# A Minibinder for the Lcl C-terminal Domain-containing Protein

The binder covers a surface of the Lcl C-terminal domain-containing protein made up mainly of a short strand and nearby loops. One loop presents a hydrophobic patch, while the strand and the loop after it carry polar, charged and aromatic groups.

Target: MKQYVIIFLISTLSLMAKCSFNTSTFTAKEGEVIDTKSKLIWKRCSFGEEWQKGKGCVGEIKLIRRKEAEAYARSLGNGWRVPSVDELLSLVDERCKTPVINSALFGKLHDTGEGANYLTSSVYLEGDDVIPTLFYTIDFMNGVVDAHTKSYSGAVRLVR

Starting binder: MTKREIIRIALEALKEARREKRERLVVVAKDDNGNTFVFRYINNDGRERYEFEFDSDDDHPYFSFSGSADEFEKLMEELLR

Predicted complex (target, then binder):
Amino acid sequence: MKQYVIIFLISTLSLMAKCSFNTSTFTAKEGEVIDTKSKLIWKRCSFGEEWQKGKGCVGEIKLIRRKEAEAYARSLGNGWRVPSVDELLSLVDERCKTPVINSALFGKLHDTGEGANYLTSSVYLEGDDVIPTLFYTIDFMNGVVDAHTKSYSGAVRLVR
Amino acid sequence: MTKREIIRIALEALKEARREKRERLVVVAKDDNGNTFVFRYINNDGRERYEFEFDSDDDHPYFSFSGSADEFEKLMEELLR
């Protein structure tokens, strides 16, 4: 009695698609992204990068302290500011995985090896004589919300 | 609390978190000079990491660290010296 081993080779193509989709509420216009629901306008590029037509966000993402980010935003005028934690969380797209943000809209991230942590203007812990003041940050590699001291240097995405 | 007291309390708390196999513990404190200390123990699926932040109330030194248990223990010994 002959025993036949039939091997079915089923080729499954695993598509490692970068998250680049879902613009139902976002409209890109040059170096800006307009959230049509909230009416917020976002810089497409992180601090340190420059929008170049045809190339996207070019240059190096720079890490700065929240106080310096606020000063830079004020220098630009037109209502540019460091976002609140809730505003910045609105850019998290649960259909995206590593990073949890639409890369077609917002370009690349800089993972320092400890994540791509973005500053917010929101206070996590209001300090006093005994308790330190901490501010919310968001790691866009995984969507984890954390909190850091006032002098922590992180990436910045401005909003208006 | 003094810097030394803060460090000793944090070290014991982080060691206990490790023994209990917790995924995360954060210890925050201010010393008598208003300096901020943040200690973190993080265990991401068996990958352990310790973090430390020191932030003065002045516009002066900020220090941060992330590393292994051995590196963290060495840093703490230096701070307690």

The 81-residue binder meets this surface with four strands and a loop. All structures and outcomes here are computed, and none has been confirmed by experiment. Each variant is compared with the parent sequence, meaning the best design up to that point.

## 1. Tyr62Met

Binder Tyr62, on the fourth strand, rests against target Ser151 and Tyr152. With methionine in its place, predicted binding is probably weaker. The variant cannot be placed reliably on the target, so a role for the lost aromatic ring is only an inference.

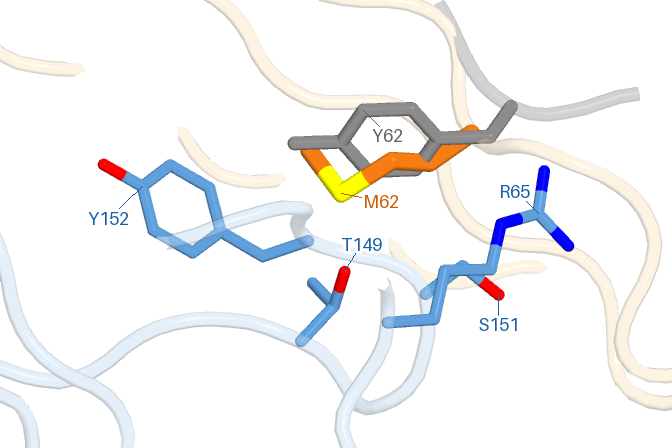
Tyr62Met is overlaid on the parent's pose, with the old side chain gray, the new one orange, and target Arg65, Thr149, Ser151 and Tyr152 blue. Each close-up shows one of several predicted models, with close polar atoms joined by dashes; a bond that most other predictions lack is treated as absent in the text.

## 2. Asp57Pro

Asp57 lies in the binder's loop and only grazes target Lys150. The proline variant outperforms the parent sequence by a wide margin in silico and is carried forward.

Proline makes equally little contact, but binder Val26 and Val28 gain backbone hydrogen bonds to target Phe8 and Ile6, respectively. Binder Glu51 also approaches the like-charged target Glu114. Since proline restricts the backbone, it may help by stiffening the loop.

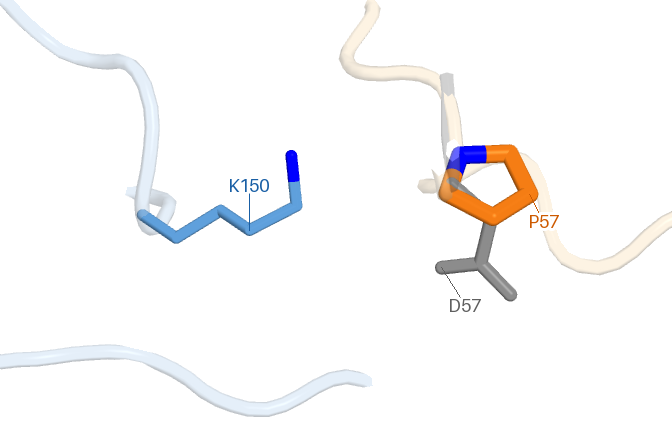
Asp57Pro appears beside target Lys150, with the old binder overlaid on the new pose.

## 3. Val26Leu

On the first strand, binder Val26 shares a backbone hydrogen bond with target Phe8 and leans on Ile10. Leucine gives stronger predicted binding and joins Pro57 in the parent sequence.

Leu26 merely brushes target Ile6 and Ile7, so the benefit may be indirect. Binder Arg40 now presses against target Asp146, and binder Glu51 moves away from the negative charge of target Glu114.

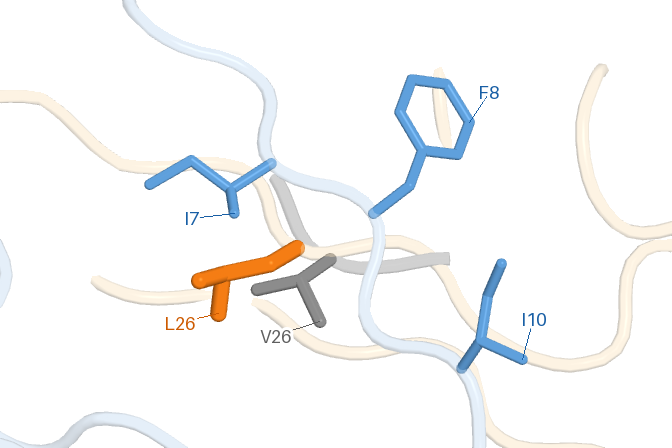
Val26Leu is shown with target Ile7, Phe8 and Ile10.

## 4. Glu53Thr

Binder Glu53, on the third strand, lies against target His148 and Thr149 and hydrogen-bonds to both. Replacement by threonine is expected to hurt greatly. Thr53 has no lasting contact, and binder Asp55 loses its hydrogen bond to target Thr149. A short, neutral side chain apparently cannot do the carboxylate's work, despite contacts gained elsewhere.

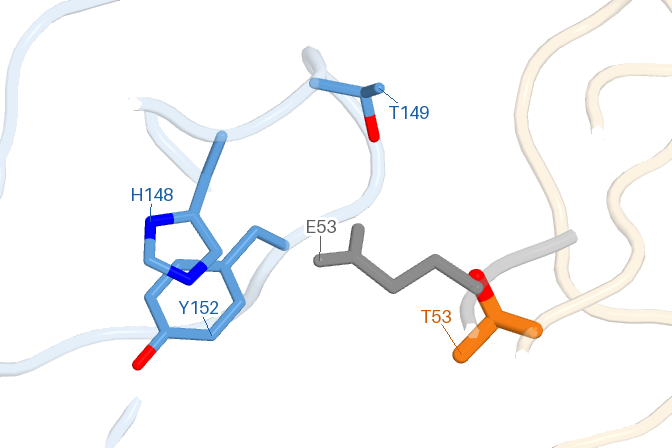
Glu53Thr is shown with target His148, Thr149 and Tyr152.

## 5. Arg49Ile

Also on the third strand, binder Arg49 touches target Glu114. The isoleucine variant underperforms in silico. Ile49 finds no steady partner, binder Glu51 nears Glu114, and binder Val28 and Lys30 lose contacts with the target loop spanning Asp128 to Pro132. Arginine's positive charge may ease the meeting of two acidic surfaces.

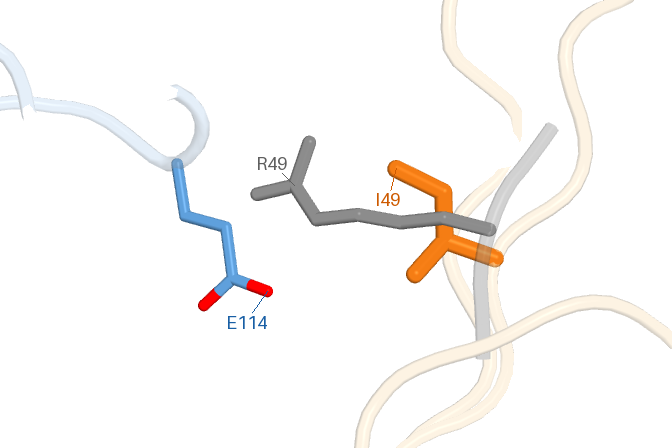
Arg49Ile appears with target Glu114.

## 6. Arg40Tyr

From the second strand, binder Arg40 forms a salt bridge with target Asp146 and hydrogen-bonds to His148 and the backbone of Ala147. Predicted binding is far weaker with tyrosine. No dependable arrangement of the complex emerges, but a neutral ring is unlikely to replace arginine's charge and multiple hydrogen-bond donors.

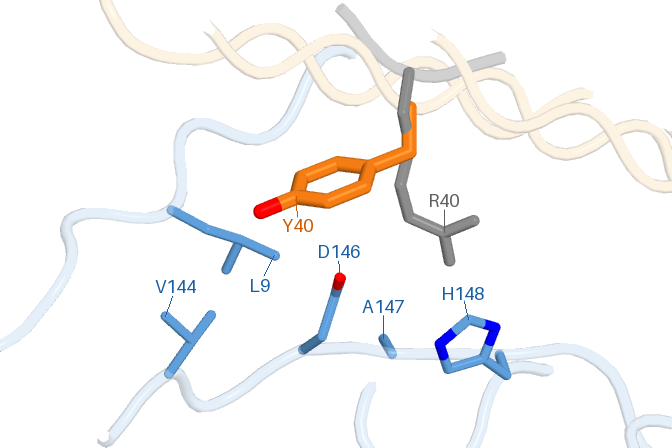
Arg40Tyr is overlaid on the parent's pose near target Leu9, Val144, Asp146, Ala147 and His148.

## 7. Glu53Gln

Glutamine matches the size of binder Glu53, the partner of target His148 and Thr149, but carries no charge. This variant underperforms severely in silico. Gln53 only skims Thr149, and binder Arg40 and Asp55 lose some packing. Because the shape hardly changes, the result points to the carboxylate itself.

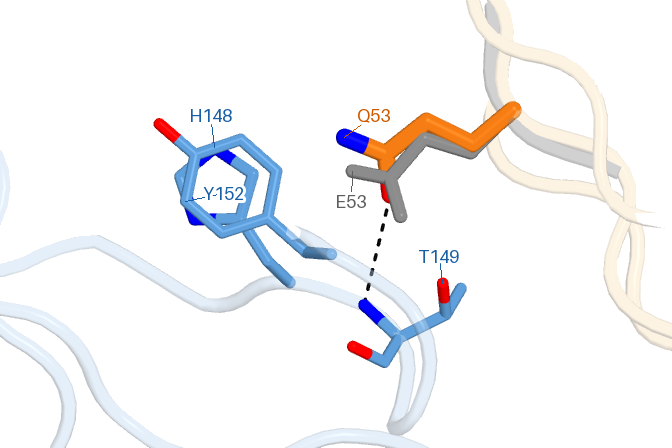
Glu53Gln appears with target His148, Thr149 and Tyr152, with the old binder overlaid on the new pose.

## 8. Asp59His

In the binder's loop, Asp59 makes a salt bridge with target Lys150 and a backbone hydrogen bond to target Arg65. Histidine makes predicted binding much weaker. The variant's position on the target is uncertain, though loss of the charge pairing with Lys150 is a plausible cause.

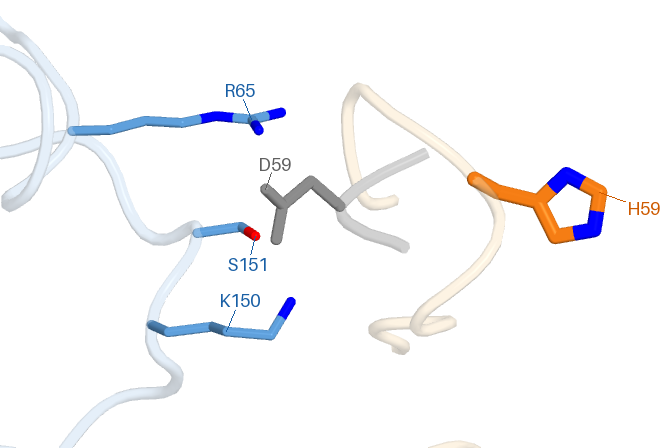
Asp59His is overlaid on the parent's pose near target Arg65, Lys150 and Ser151.

## 9. Asp55Glu

Binder Asp55, on the third strand, hydrogen-bonds to target Thr149 and Ser151 and forms a salt bridge with Lys150. Lengthening it to glutamate is expected to hurt considerably.

Glu55 keeps the salt bridge and the bonds to Ser151, but not the bond to Thr149. The binder shifts, losing its Ser56 backbone bond to target Lys150 and its Tyr62 contact with target Tyr152. The extra methylene seems to push neighbouring groups out of alignment.

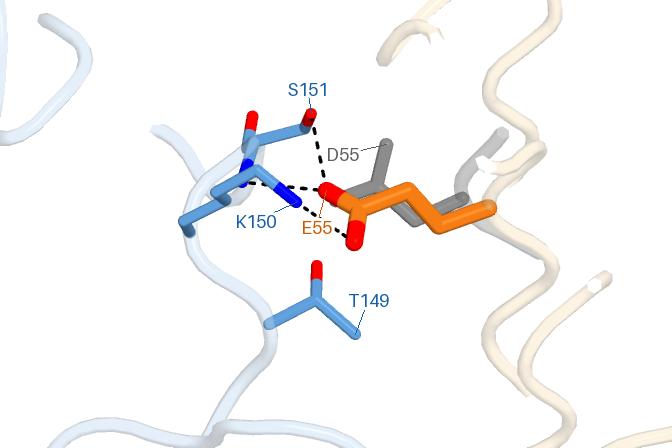
Asp55Glu is shown with target Thr149, Lys150 and Ser151.

## 10. Val28Ala

Val28, on the binder's first strand, sits against target Pro132 and Leu134. Predicted binding is stronger with alanine, which enters the parent sequence alongside Leu26 and Pro57.

Ala28 retains only the Pro132 contact. Binder Lys30 gains a backbone hydrogen bond with target Val130, while binder Arg49 leaves target Glu114. The smaller side chain may let the strand settle closer to the hydrophobic loop.

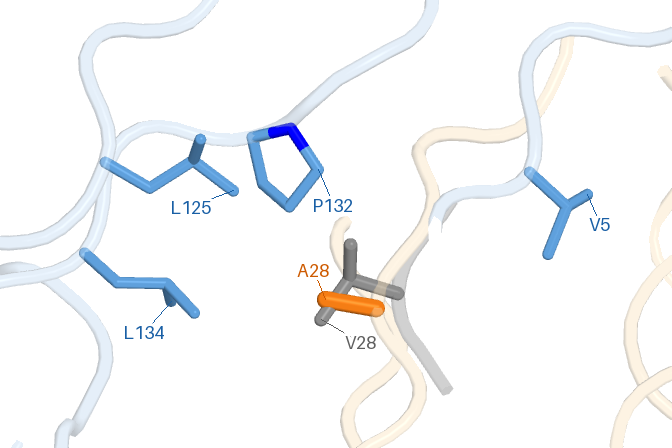
Val28Ala is shown with target Val5, Leu125, Pro132 and Leu134.

## 11. Asp55Asn

This replacement puts an amide where binder Asp55 engages target Thr149, Lys150 and Ser151. Predicted binding weakens sharply. Asn55 holds only Ser151, and binder Glu53 loses its hydrogen bonds to target His148 and Thr149. Together with the glutamate variant, this suggests that position 55 needs both a negative charge and a short reach.

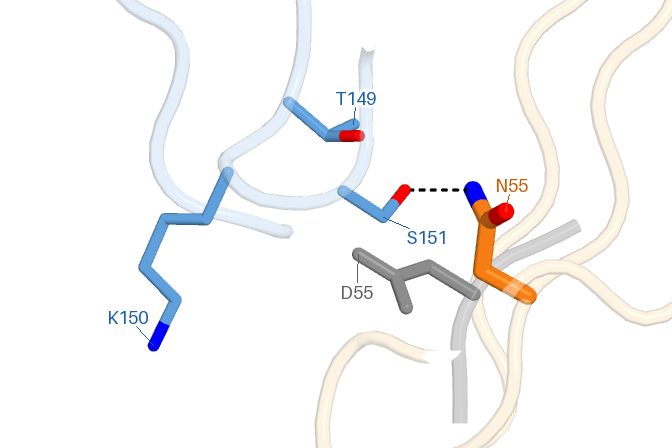
Asp55Asn appears with target Thr149, Lys150 and Ser151.

## 12. Glu53Tyr

Binder Glu53 now bonds to the backbone of target Thr149 in addition to its earlier contacts with Thr149 and His148. With tyrosine here, the design greatly underperforms in silico. No trustworthy pose is available to explain why, although the result fits a need for the carboxylate.

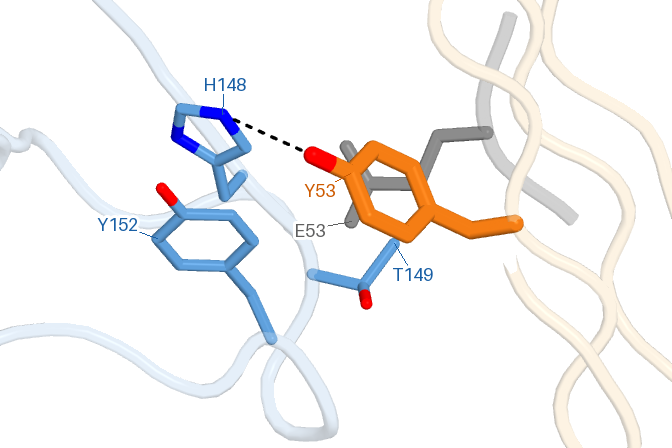
Glu53Tyr is shown with target His148, Thr149 and Tyr152.

## 13. Glu53Asn

Asparagine offers a shorter, neutral polar group where binder Glu53 meets target His148 and Thr149. The result is far weaker predicted binding. Asn53 makes no persistent contact, the binder shifts, and its Asp55 lets go of Thr149. The two acidic residues appear to support each other's placement.

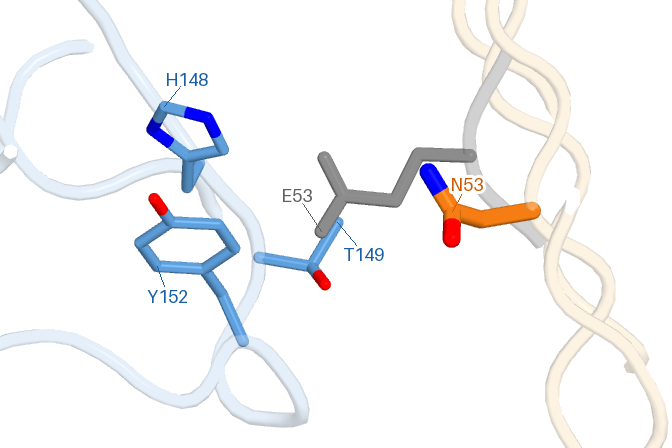
Glu53Asn appears with target His148, Thr149 and Tyr152.

## 14. Leu25Phe

Leu25, on the binder's first strand, has no regular contact with the target. Phenylalanine leaves predicted binding essentially unchanged, and the parent sequence keeps leucine. Binder Arg24 gains a contact with target Val144, but Phe25 itself stays unengaged, which probably explains the neutral result.

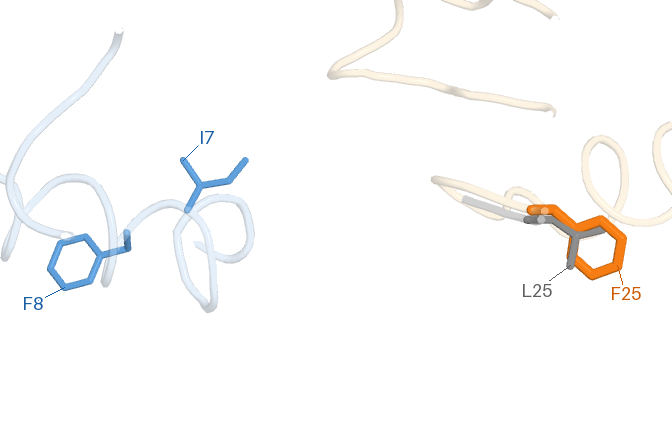
Leu25Phe is shown with target Ile7 and Phe8.

## 15. Glu53Leu

Leucine places a hydrocarbon where binder Glu53 hydrogen-bonds to target His148 and Thr149. The replacement is expected to hurt badly. The complex cannot be modelled with confidence, but leucine lacks the carboxylate, as does every other replacement tried here.

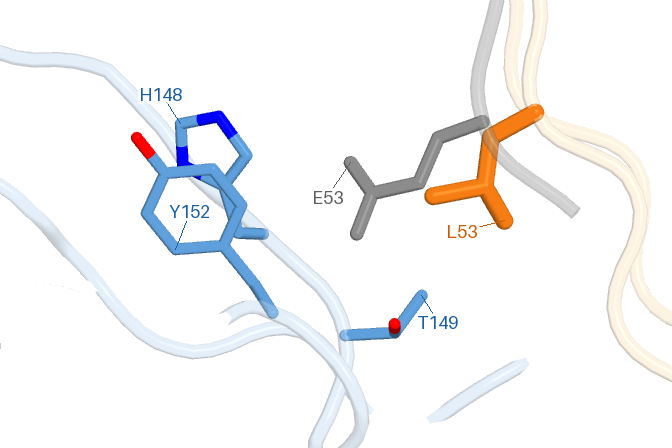
Glu53Leu appears with target His148, Thr149 and Tyr152.

## What the predictions favor

The best design combines Val26Leu, Val28Ala and Asp57Pro. It far outperforms the starting binder in silico, and its interface is predicted with confidence.

Final binder: MTKREIIRIALEALKEARREKRERLLVAAKDDNGNTFVFRYINNDGRERYEFEFDSPDDHPYFSFSGSADEFEKLMEELLR

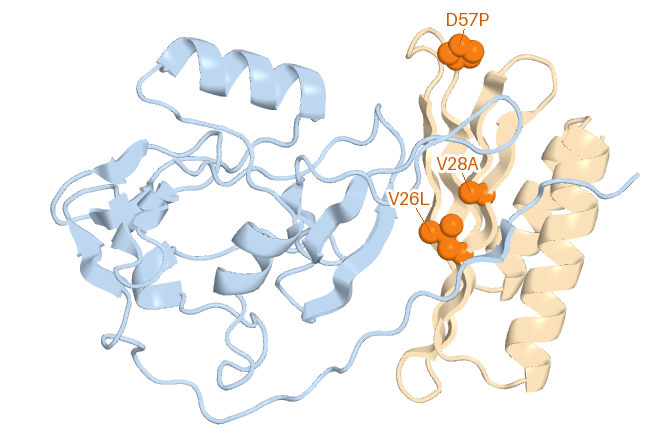
The final complex is shown with the target pale blue, the binder pale orange, and side chains that differ from the start as orange spheres.

The predictions favor closely fitted charges along the target stretch from Asp146 to Ser151. On the binder, these are Arg40 facing target Asp146, Glu53 facing His148 and Thr149, and Asp55 and Asp59 around Lys150 and Ser151. Binder Tyr62 is probably worth keeping against target Tyr152, and arginine is preferred to isoleucine at binder position 49.

Around this polar core, the favored binder has a small alanine at 28 against target Pro132, with its Lys30 lying along the same loop. Proline at 57 and leucine at 26 are expected to help despite little direct contact, perhaps by shaping how the binder sits. The main changes to avoid are removing the charge at binder positions 40, 53, 55 or 59, even with a similar-sized amide at 53 or 55, and lengthening Asp55.